# Edits to a minibinder against a Leadbetterella byssophila DUF306 protein

The target was a DUF306 domain-containing protein from Leadbetterella byssophila. Its site combined a strand available for backbone pairing with neighboring aromatic and polar side chains.

Target sequence: MLVVLLSSCADLKEETQYNGALSGGEFEISSLLRNKWRLEAYETGPVSKSVLIEFRPQKNLQGNYILSGISAVNFFEAGFHVGKENALQIAQLSVTEIAGMKAEMEFEEEYFRRLSEIKAYFFRNSRLVLTDLKGHEMIFRPEK

Starting binder, 64 residues: MPAGEPKEVVFRLSDGRRVRFVKEGGRVRAFLQPAPDSDEWEEIDPEDPRFPLLRELAEELLAR

Predicted starting complex, target first:
């Protein structure tokens, strides 16, 4: 069983990580909407550049909710869809073409690649964690 | 470096095409590439429902 999906609660610490996202046939997104989220770290450690994202309640023509944000230099928008067991899919990513320094461009390339590969989300210690279910994590802290 | 020219914001879409927003005389105009890397631009409605929030974000950027 994947750690995020393990719901047996035999180990007491897991219950706090599934708050609200496992509800029945409709998959509410309120926990994602509650905060803007600032990228803090990957599984490899803290990140060196700023990223701020916002999940929005508006839907696009495809019926997906909208994720928007600003990376080190560029602004972006994508569709997102939430499904069973905290599934999260990112689609139709659009990014501005603002030139930045080499380090910023390299950071953004990695950031957007990781974002496009996300398959699920969960919460850990008030952080939002986006994951590809292959051991890679994008860890966000709440931002107001 | 040109001065006084209309500002613009370009978004690269997931299919490789670009949408360009240009502010001219207080109005926002929008243009879409018909194919990835095309040299051509087709003017579209800035409120085109295919791009529901890009207009809003572009307007914020163009105001700078």
């Amino acid at each position: 069983m994947l750690v995020v999906l393990l719901s047996s609660c035999a180990d007491l610490k897991e219950e706090t990580q599934y708050n609200g996202a496992l509800s029945g046939g409709e998959f509410e997104i309120s926990s994602l909407l509650r905060n803007k989220w600032r990228l803090e770290a990957y599984e490899t450690g803290p990140v060196s550049k700023s990223v701020l994202i916002e999940f929005r309640p508006q839907k696009n023509l495809q019926g997906n909710y909208i994720l928007s944000g600003i990376s080190a230099v560029n602004f972006f928008e994508a569709g997102f869809h939430v499904g069973k067991e905290n599934a999260l899919q990112i689609a139709q990513l659009s990014v501005t073409e603002i030139a930045g320094m080499k380090a910023e461009m390299e950071f953004e390339e990695e950031y957007f690649r990781r974002l496009s590969e996300i398959k699920a989300y969960f919460f850990r210690n008030s952080r939002l964690v986006l994951t590809d279910l292959k051991g890679h994590e994008m860890i966000f802290r709440p931002e107001k | 470096m040109p001065a006084g020219e209309p500002k613009e914001v370009v978004f690269r879409l997931s299919d490789g095409r670009r949408v360009r927003f240009v502010k001219e005389g207080g109005r926002v105009r929008a243009f879409l590439q018909p194919a990835p890397d095309s040299d051509e631009w087709e003017e579209i409605d800035p409120e085109d429902p295919r791009f529901p929030l890009l207009r809003e974000l572009a307007e914020e950027l163009l105001a700078r």

All structures and effects on binding were computed, not measured. Target residues are labelled as such below, and all others belong to the binder.

At the start, the binder's first strand and the loop after it paired with target Leu93, Val95 and Glu97. Another loop and a helix lay against target Leu61, Ile66, Phe75 and Glu77. Each step edited the working design, the best one up to that point.

## The loop, helix and first strand

Step 1 put isoleucine in place of Arg50 and threonine in place of Leu54, loop residues that rested on target Leu61 and Glu77, respectively. When these were introduced, the predicted complex was about as tight as before, and the starting design stayed. Ile50 had no stable partner, while Thr54 made a backbone hydrogen bond to target Glu77. New packing by Phe11 and Leu57 may have helped offset the lost contacts.

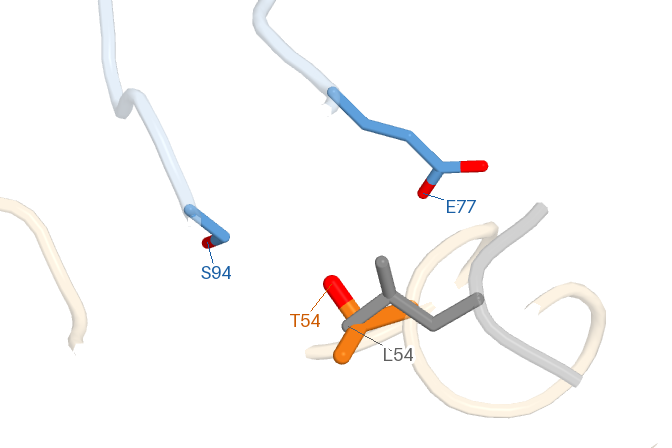
Threonine (orange) in place of Leu54 (gray), with target Glu77 and Ser94 in blue. Dashes in these pictures mark polar contacts in a single prediction; the text goes by what most predictions agree on, which may be fewer bonds.

Step 2 put threonine in place of Arg12 and valine in place of Leu53. Arg12, on the first strand, paired with the backbone of target Val95 and formed a salt bridge with target Glu97, while Leu53 lay against target Ile66 and Glu77. In this variant, predicted recognition was poorer. No reliable pose emerged, and either shorter side chain could have been responsible.

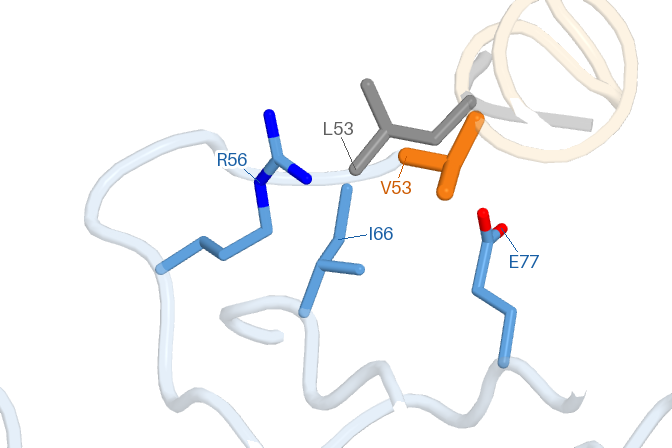
Valine in place of Leu53, overlaid on the earlier pose, with target Arg56, Ile66 and Glu77.

Step 3 put arginine in place of Pro52, a loop residue without a stable partner, and serine in place of Leu61, which met target Phe75 from the helix. With both present, the binder was predicted to underperform the working design. Its placement was uncertain, but losing either nonpolar packing or the proline's rigidity could have hurt.

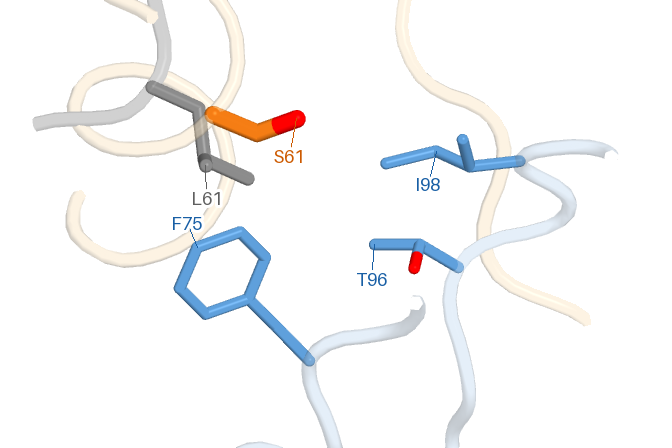
Serine in place of binder Leu61, with target Phe75, Thr96 and Ile98.

Step 4 put valine in place of Leu54, which leaned on target Glu77. The edit was binding-neutral in the prediction and was not kept. Valine only grazed that glutamate, suggesting that leucine's packing had contributed little.

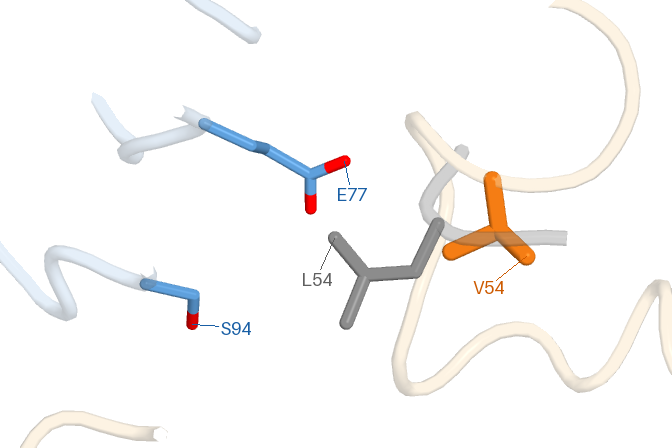
Valine in place of Leu54, with target Glu77 and Ser94.

Step 5 put arginine in place of both Val10, a backbone partner of target Glu97, and Leu61, which covered target Phe75. Predicted binding went down, and no pose could be trusted. As in step 3, a polar residue had replaced leucine beside an aromatic ring, a plausible cause that neither step isolated.

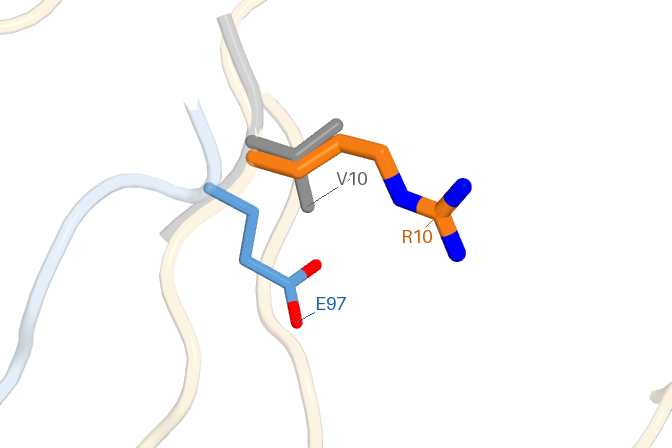
Arginine in place of Val10, with target Glu97.

Step 6 put valine in place of Glu56, a helix residue that brushed target Arg56. The modelled complex was weaker, with no dependable pose. So faint a contact explained little, though the negative charge may have mattered at longer range or stabilized the start of the helix.

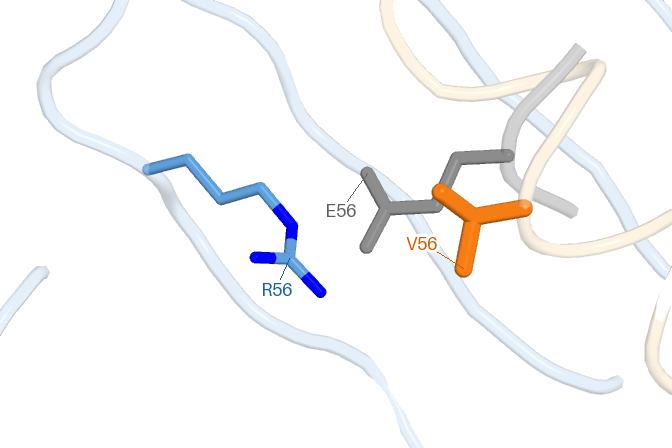
Valine in place of binder Glu56, with target Arg56.

Step 7 put isoleucine in place of Arg12, the partner of target Val95 and Glu97. Predicted recognition was poorer, and the binder could not be placed reliably. Isoleucine suits strands well, so the loss probably came from removing arginine's reach and charge.

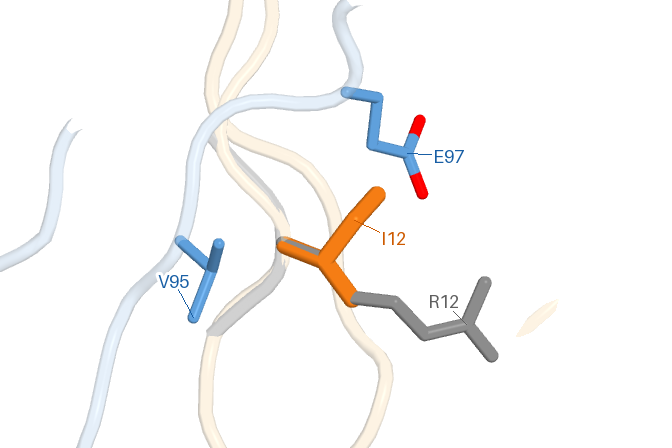
Isoleucine in place of Arg12, overlaid on the earlier pose, with target Val95 and Glu97.

Step 8 put glycine in place of Arg50, which lay on target Leu61, and alanine in place of Glu56, which skimmed target Arg56. This binder was predicted to fall short of the working design, still the starting sequence. Its pose was unresolved. Step 1 had tolerated losing Arg50, so glycine's flexibility or the missing glutamate seemed likelier causes.

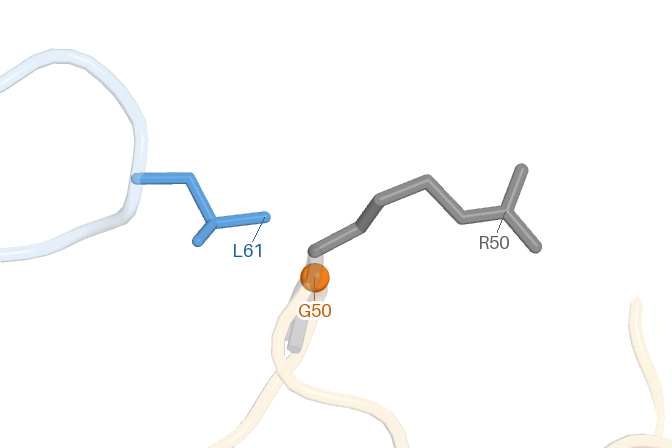
Glycine in place of Arg50, with target Leu61.

## Around target Glu77, Ser94 and Val95

Step 9 put tyrosine in place of Phe51, a loop residue with no lasting target contact, and arginine in place of Leu54, which rested on target Glu77. The pair was a predicted gain for binding and entered the working design. Tyr51 also lacked a stable partner, whereas Arg54 lay against target Glu77 and Ser94 and hydrogen-bonded to the serine. Reaching that serine may have helped, although neither edit was tested alone.

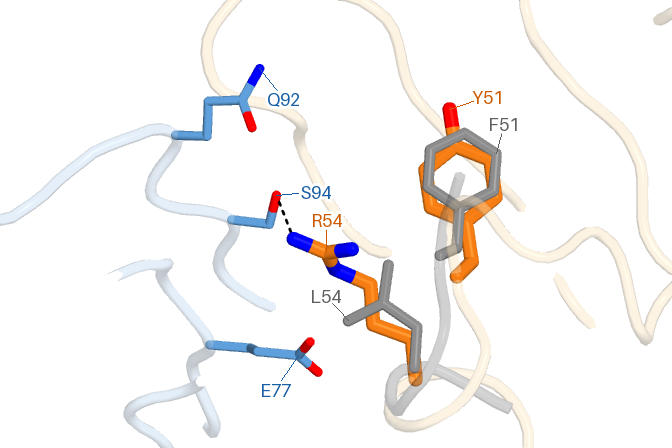
Arginine in place of Leu54 and tyrosine in place of Phe51, with target Glu77, Gln92 and Ser94.

Step 10 put asparagine in place of Arg12, then touching target Val95 and Glu97, and glycine in place of Leu53, which met target Ile66 and Glu77. Predicted binding went down sharply, leaving no credible pose. Shortening both side chains may have loosened the strand and loop contacts together.

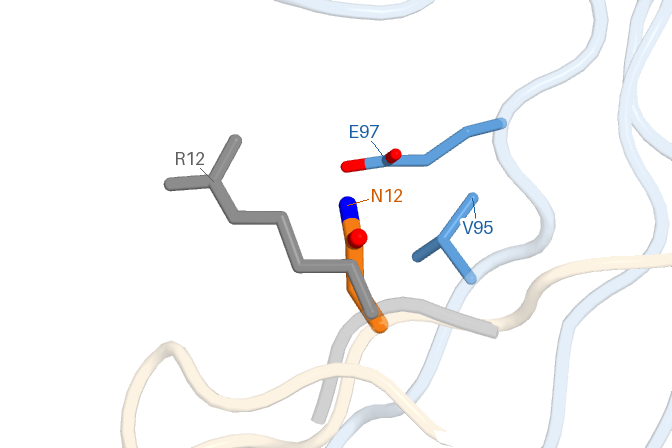
Asparagine in place of Arg12, overlaid on the earlier pose, with target Val95 and Glu97.

Step 11 put alanine in place of Glu56, which by then had no consistent target contact. The computed complex was weaker and its geometry uncertain. Contacts did not explain this. Since alanine favors helices yet lost ground as valine had, the glutamate's charge probably mattered.

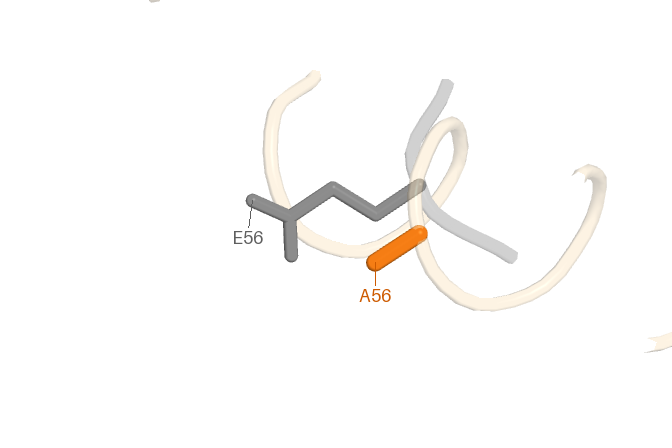
Alanine in place of Glu56, with no target residue near enough to draw.

Step 12 put proline in place of Arg54, which touched target Glu77 and hydrogen-bonded to target Ser94. Predicted recognition was far better, and this variant became the working design. Proline packed against both residues without the hydrogen bond. Phe11 gained contact with target Ser94 and Val95, and Pro49 made a backbone hydrogen bond to target Gln62, while Leu53 left target Ile66. By restricting the backbone just before the helix, proline may have held the loop in a better-fitting shape.

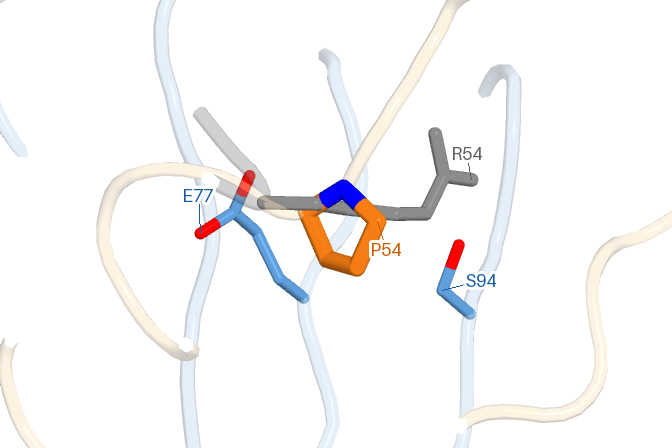
Proline in place of Arg54, with the earlier binder overlaid on the new pose beside target Glu77 and Ser94.

## The strands and their flanking contacts

Step 13 put valine in place of Arg18, which formed a salt bridge from the second strand to target Glu97. The binder was predicted to underperform the working design by a wide margin. Val18 made no lasting contact, though Val10 now leaned on that glutamate. Nonpolar packing apparently could not replace the charge pair.

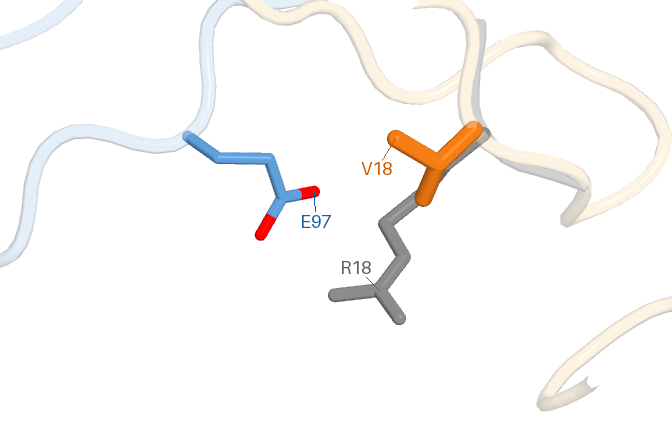
Valine in place of Arg18, with target Glu97.

Step 14 put phenylalanine in place of Leu13, a first-strand residue grazing target Leu93 and Ser94, and serine in place of Leu53, now only brushing target Glu77. The pair was a large predicted loss, without a reliable pose. Such light contacts hardly accounted for it, so the binder's own packing may have suffered.

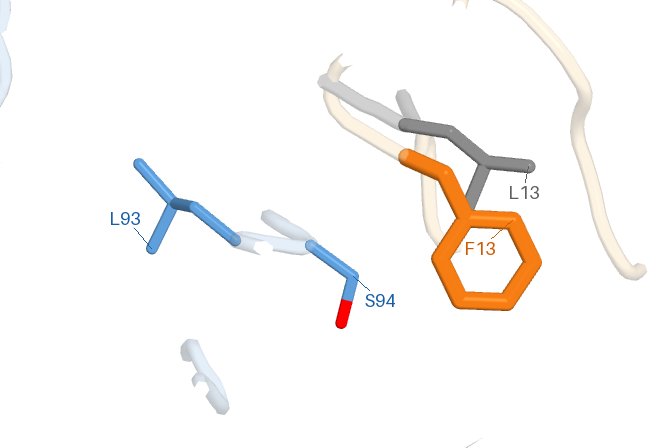
Phenylalanine in place of Leu13, with target Leu93 and Ser94.

Step 15 put phenylalanine in place of Arg12, the partner of target Val95 and Glu97, and aspartate in place of Leu57. That helix leucine covered target Phe75, Phe76 and Glu77, with a backbone hydrogen bond to the glutamate. Predicted binding dropped steeply, and the placement was unclear. Removing a salt bridge and setting an acid against an aromatic and acidic patch were both plausible costs.

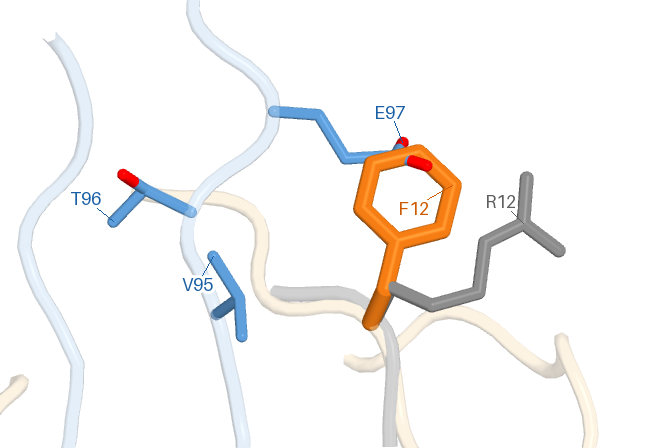
Phenylalanine in place of Arg12, overlaid on the earlier pose, with target Val95, Thr96 and Glu97.

Step 16 put histidine in place of Arg12, still bridging to target Glu97, and arginine in place of Glu56, now resting on target Ile66. The modelled complex was much weaker, with no trustworthy pose. Histidine is shorter than arginine and mostly neutral, and the new arginine may have repelled target Arg56, but the two effects could not be separated.

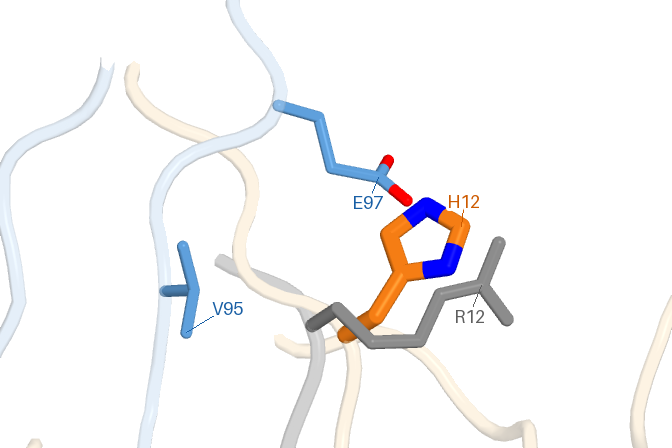
Histidine in place of Arg12, overlaid on the earlier pose, with target Val95 and Glu97.

Step 17 put tryptophan in place of Phe11, which lay across target Ser94, Val95 and Thr96. Predicted recognition was far poorer. Tryptophan kept those contacts and also reached target Phe75, Phe76 and Glu77, but the binder shifted. Val9, Val10 and Arg50 gained packing, while Pro49 lost its bond to target Gln62 and Pro52 left target Gln62 and Gln92. The larger ring probably displaced the loop from a better position.

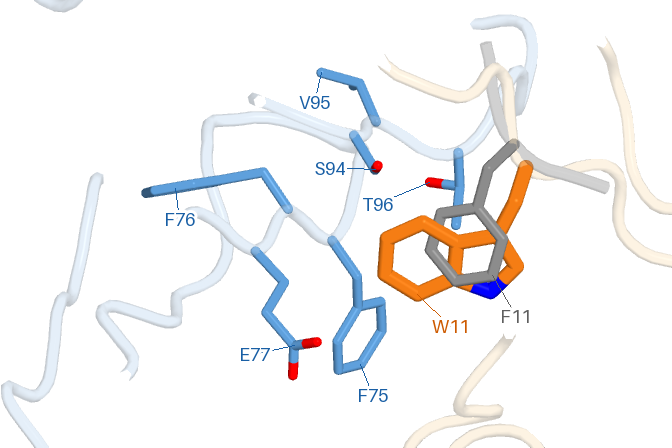
Tryptophan in place of Phe11, with target Phe75 to Glu77 and Ser94 to Thr96.

Step 18 put isoleucine in place of Asp48, a loop residue in faint contact with target Leu61. The binder was predicted to fall far below the working design. Ile48 found no stable partner, and Arg55 lost its packing against target Leu61. Aspartate often stabilizes turns, so its role may have been to shape the loop.

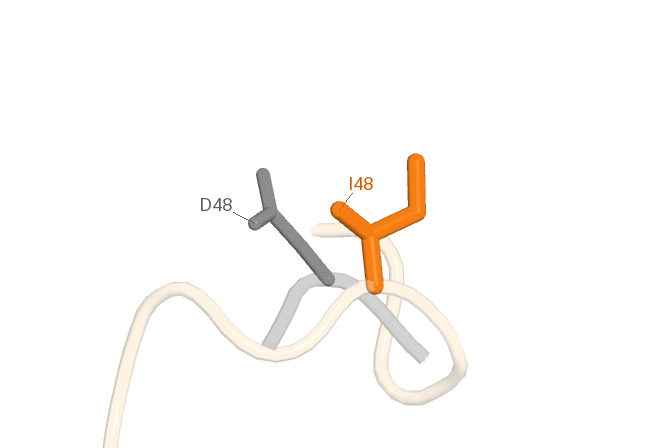
Isoleucine in place of Asp48, with no target residue near enough to draw.

## The whole interface

The best design came from step 12, with tyrosine in place of Phe51 and proline in place of Leu54. It was predicted to bind far better than the start, with a confidently modelled interface.

Final binder: MPAGEPKEVVFRLSDGRRVRFVKEGGRVRAFLQPAPDSDEWEEIDPEDPRYPLPRELAEELLAR

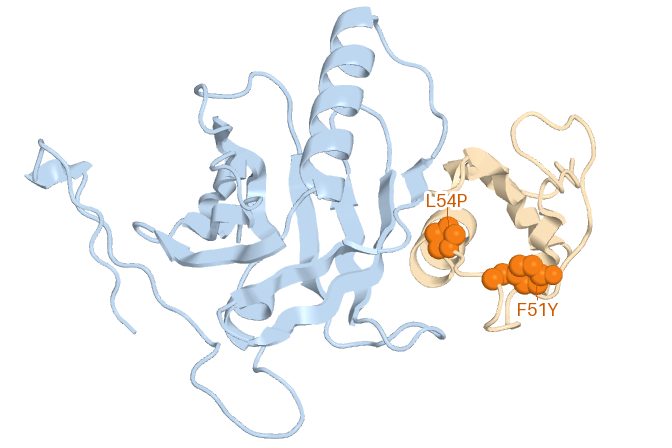
The final complex, with the target in pale blue, the binder in pale orange and side chains changed from the start as orange spheres.

The predictions favored backbone pairing from Val10, Arg12 and Ser14 to target Glu97, Val95 and Leu93, with arginines at both 12 and 18 meeting target Glu97. Phenylalanine suited position 11, and leucines at 57 and 61 covered target Phe75, though those leucines were only changed alongside other edits. Around the loop and the start of the helix, the preferences were proline at 54 against target Glu77 and Ser94, aspartate at 48 and glutamate at 56. The separate value of Tyr51 remained unknown.

The predictions argued against removing either arginine from target Glu97, enlarging Phe11 to tryptophan and, less certainly, placing polar residues against target Phe75. They also disfavored nonpolar replacements for Asp48 and Glu56, even when those acids hardly touched the target.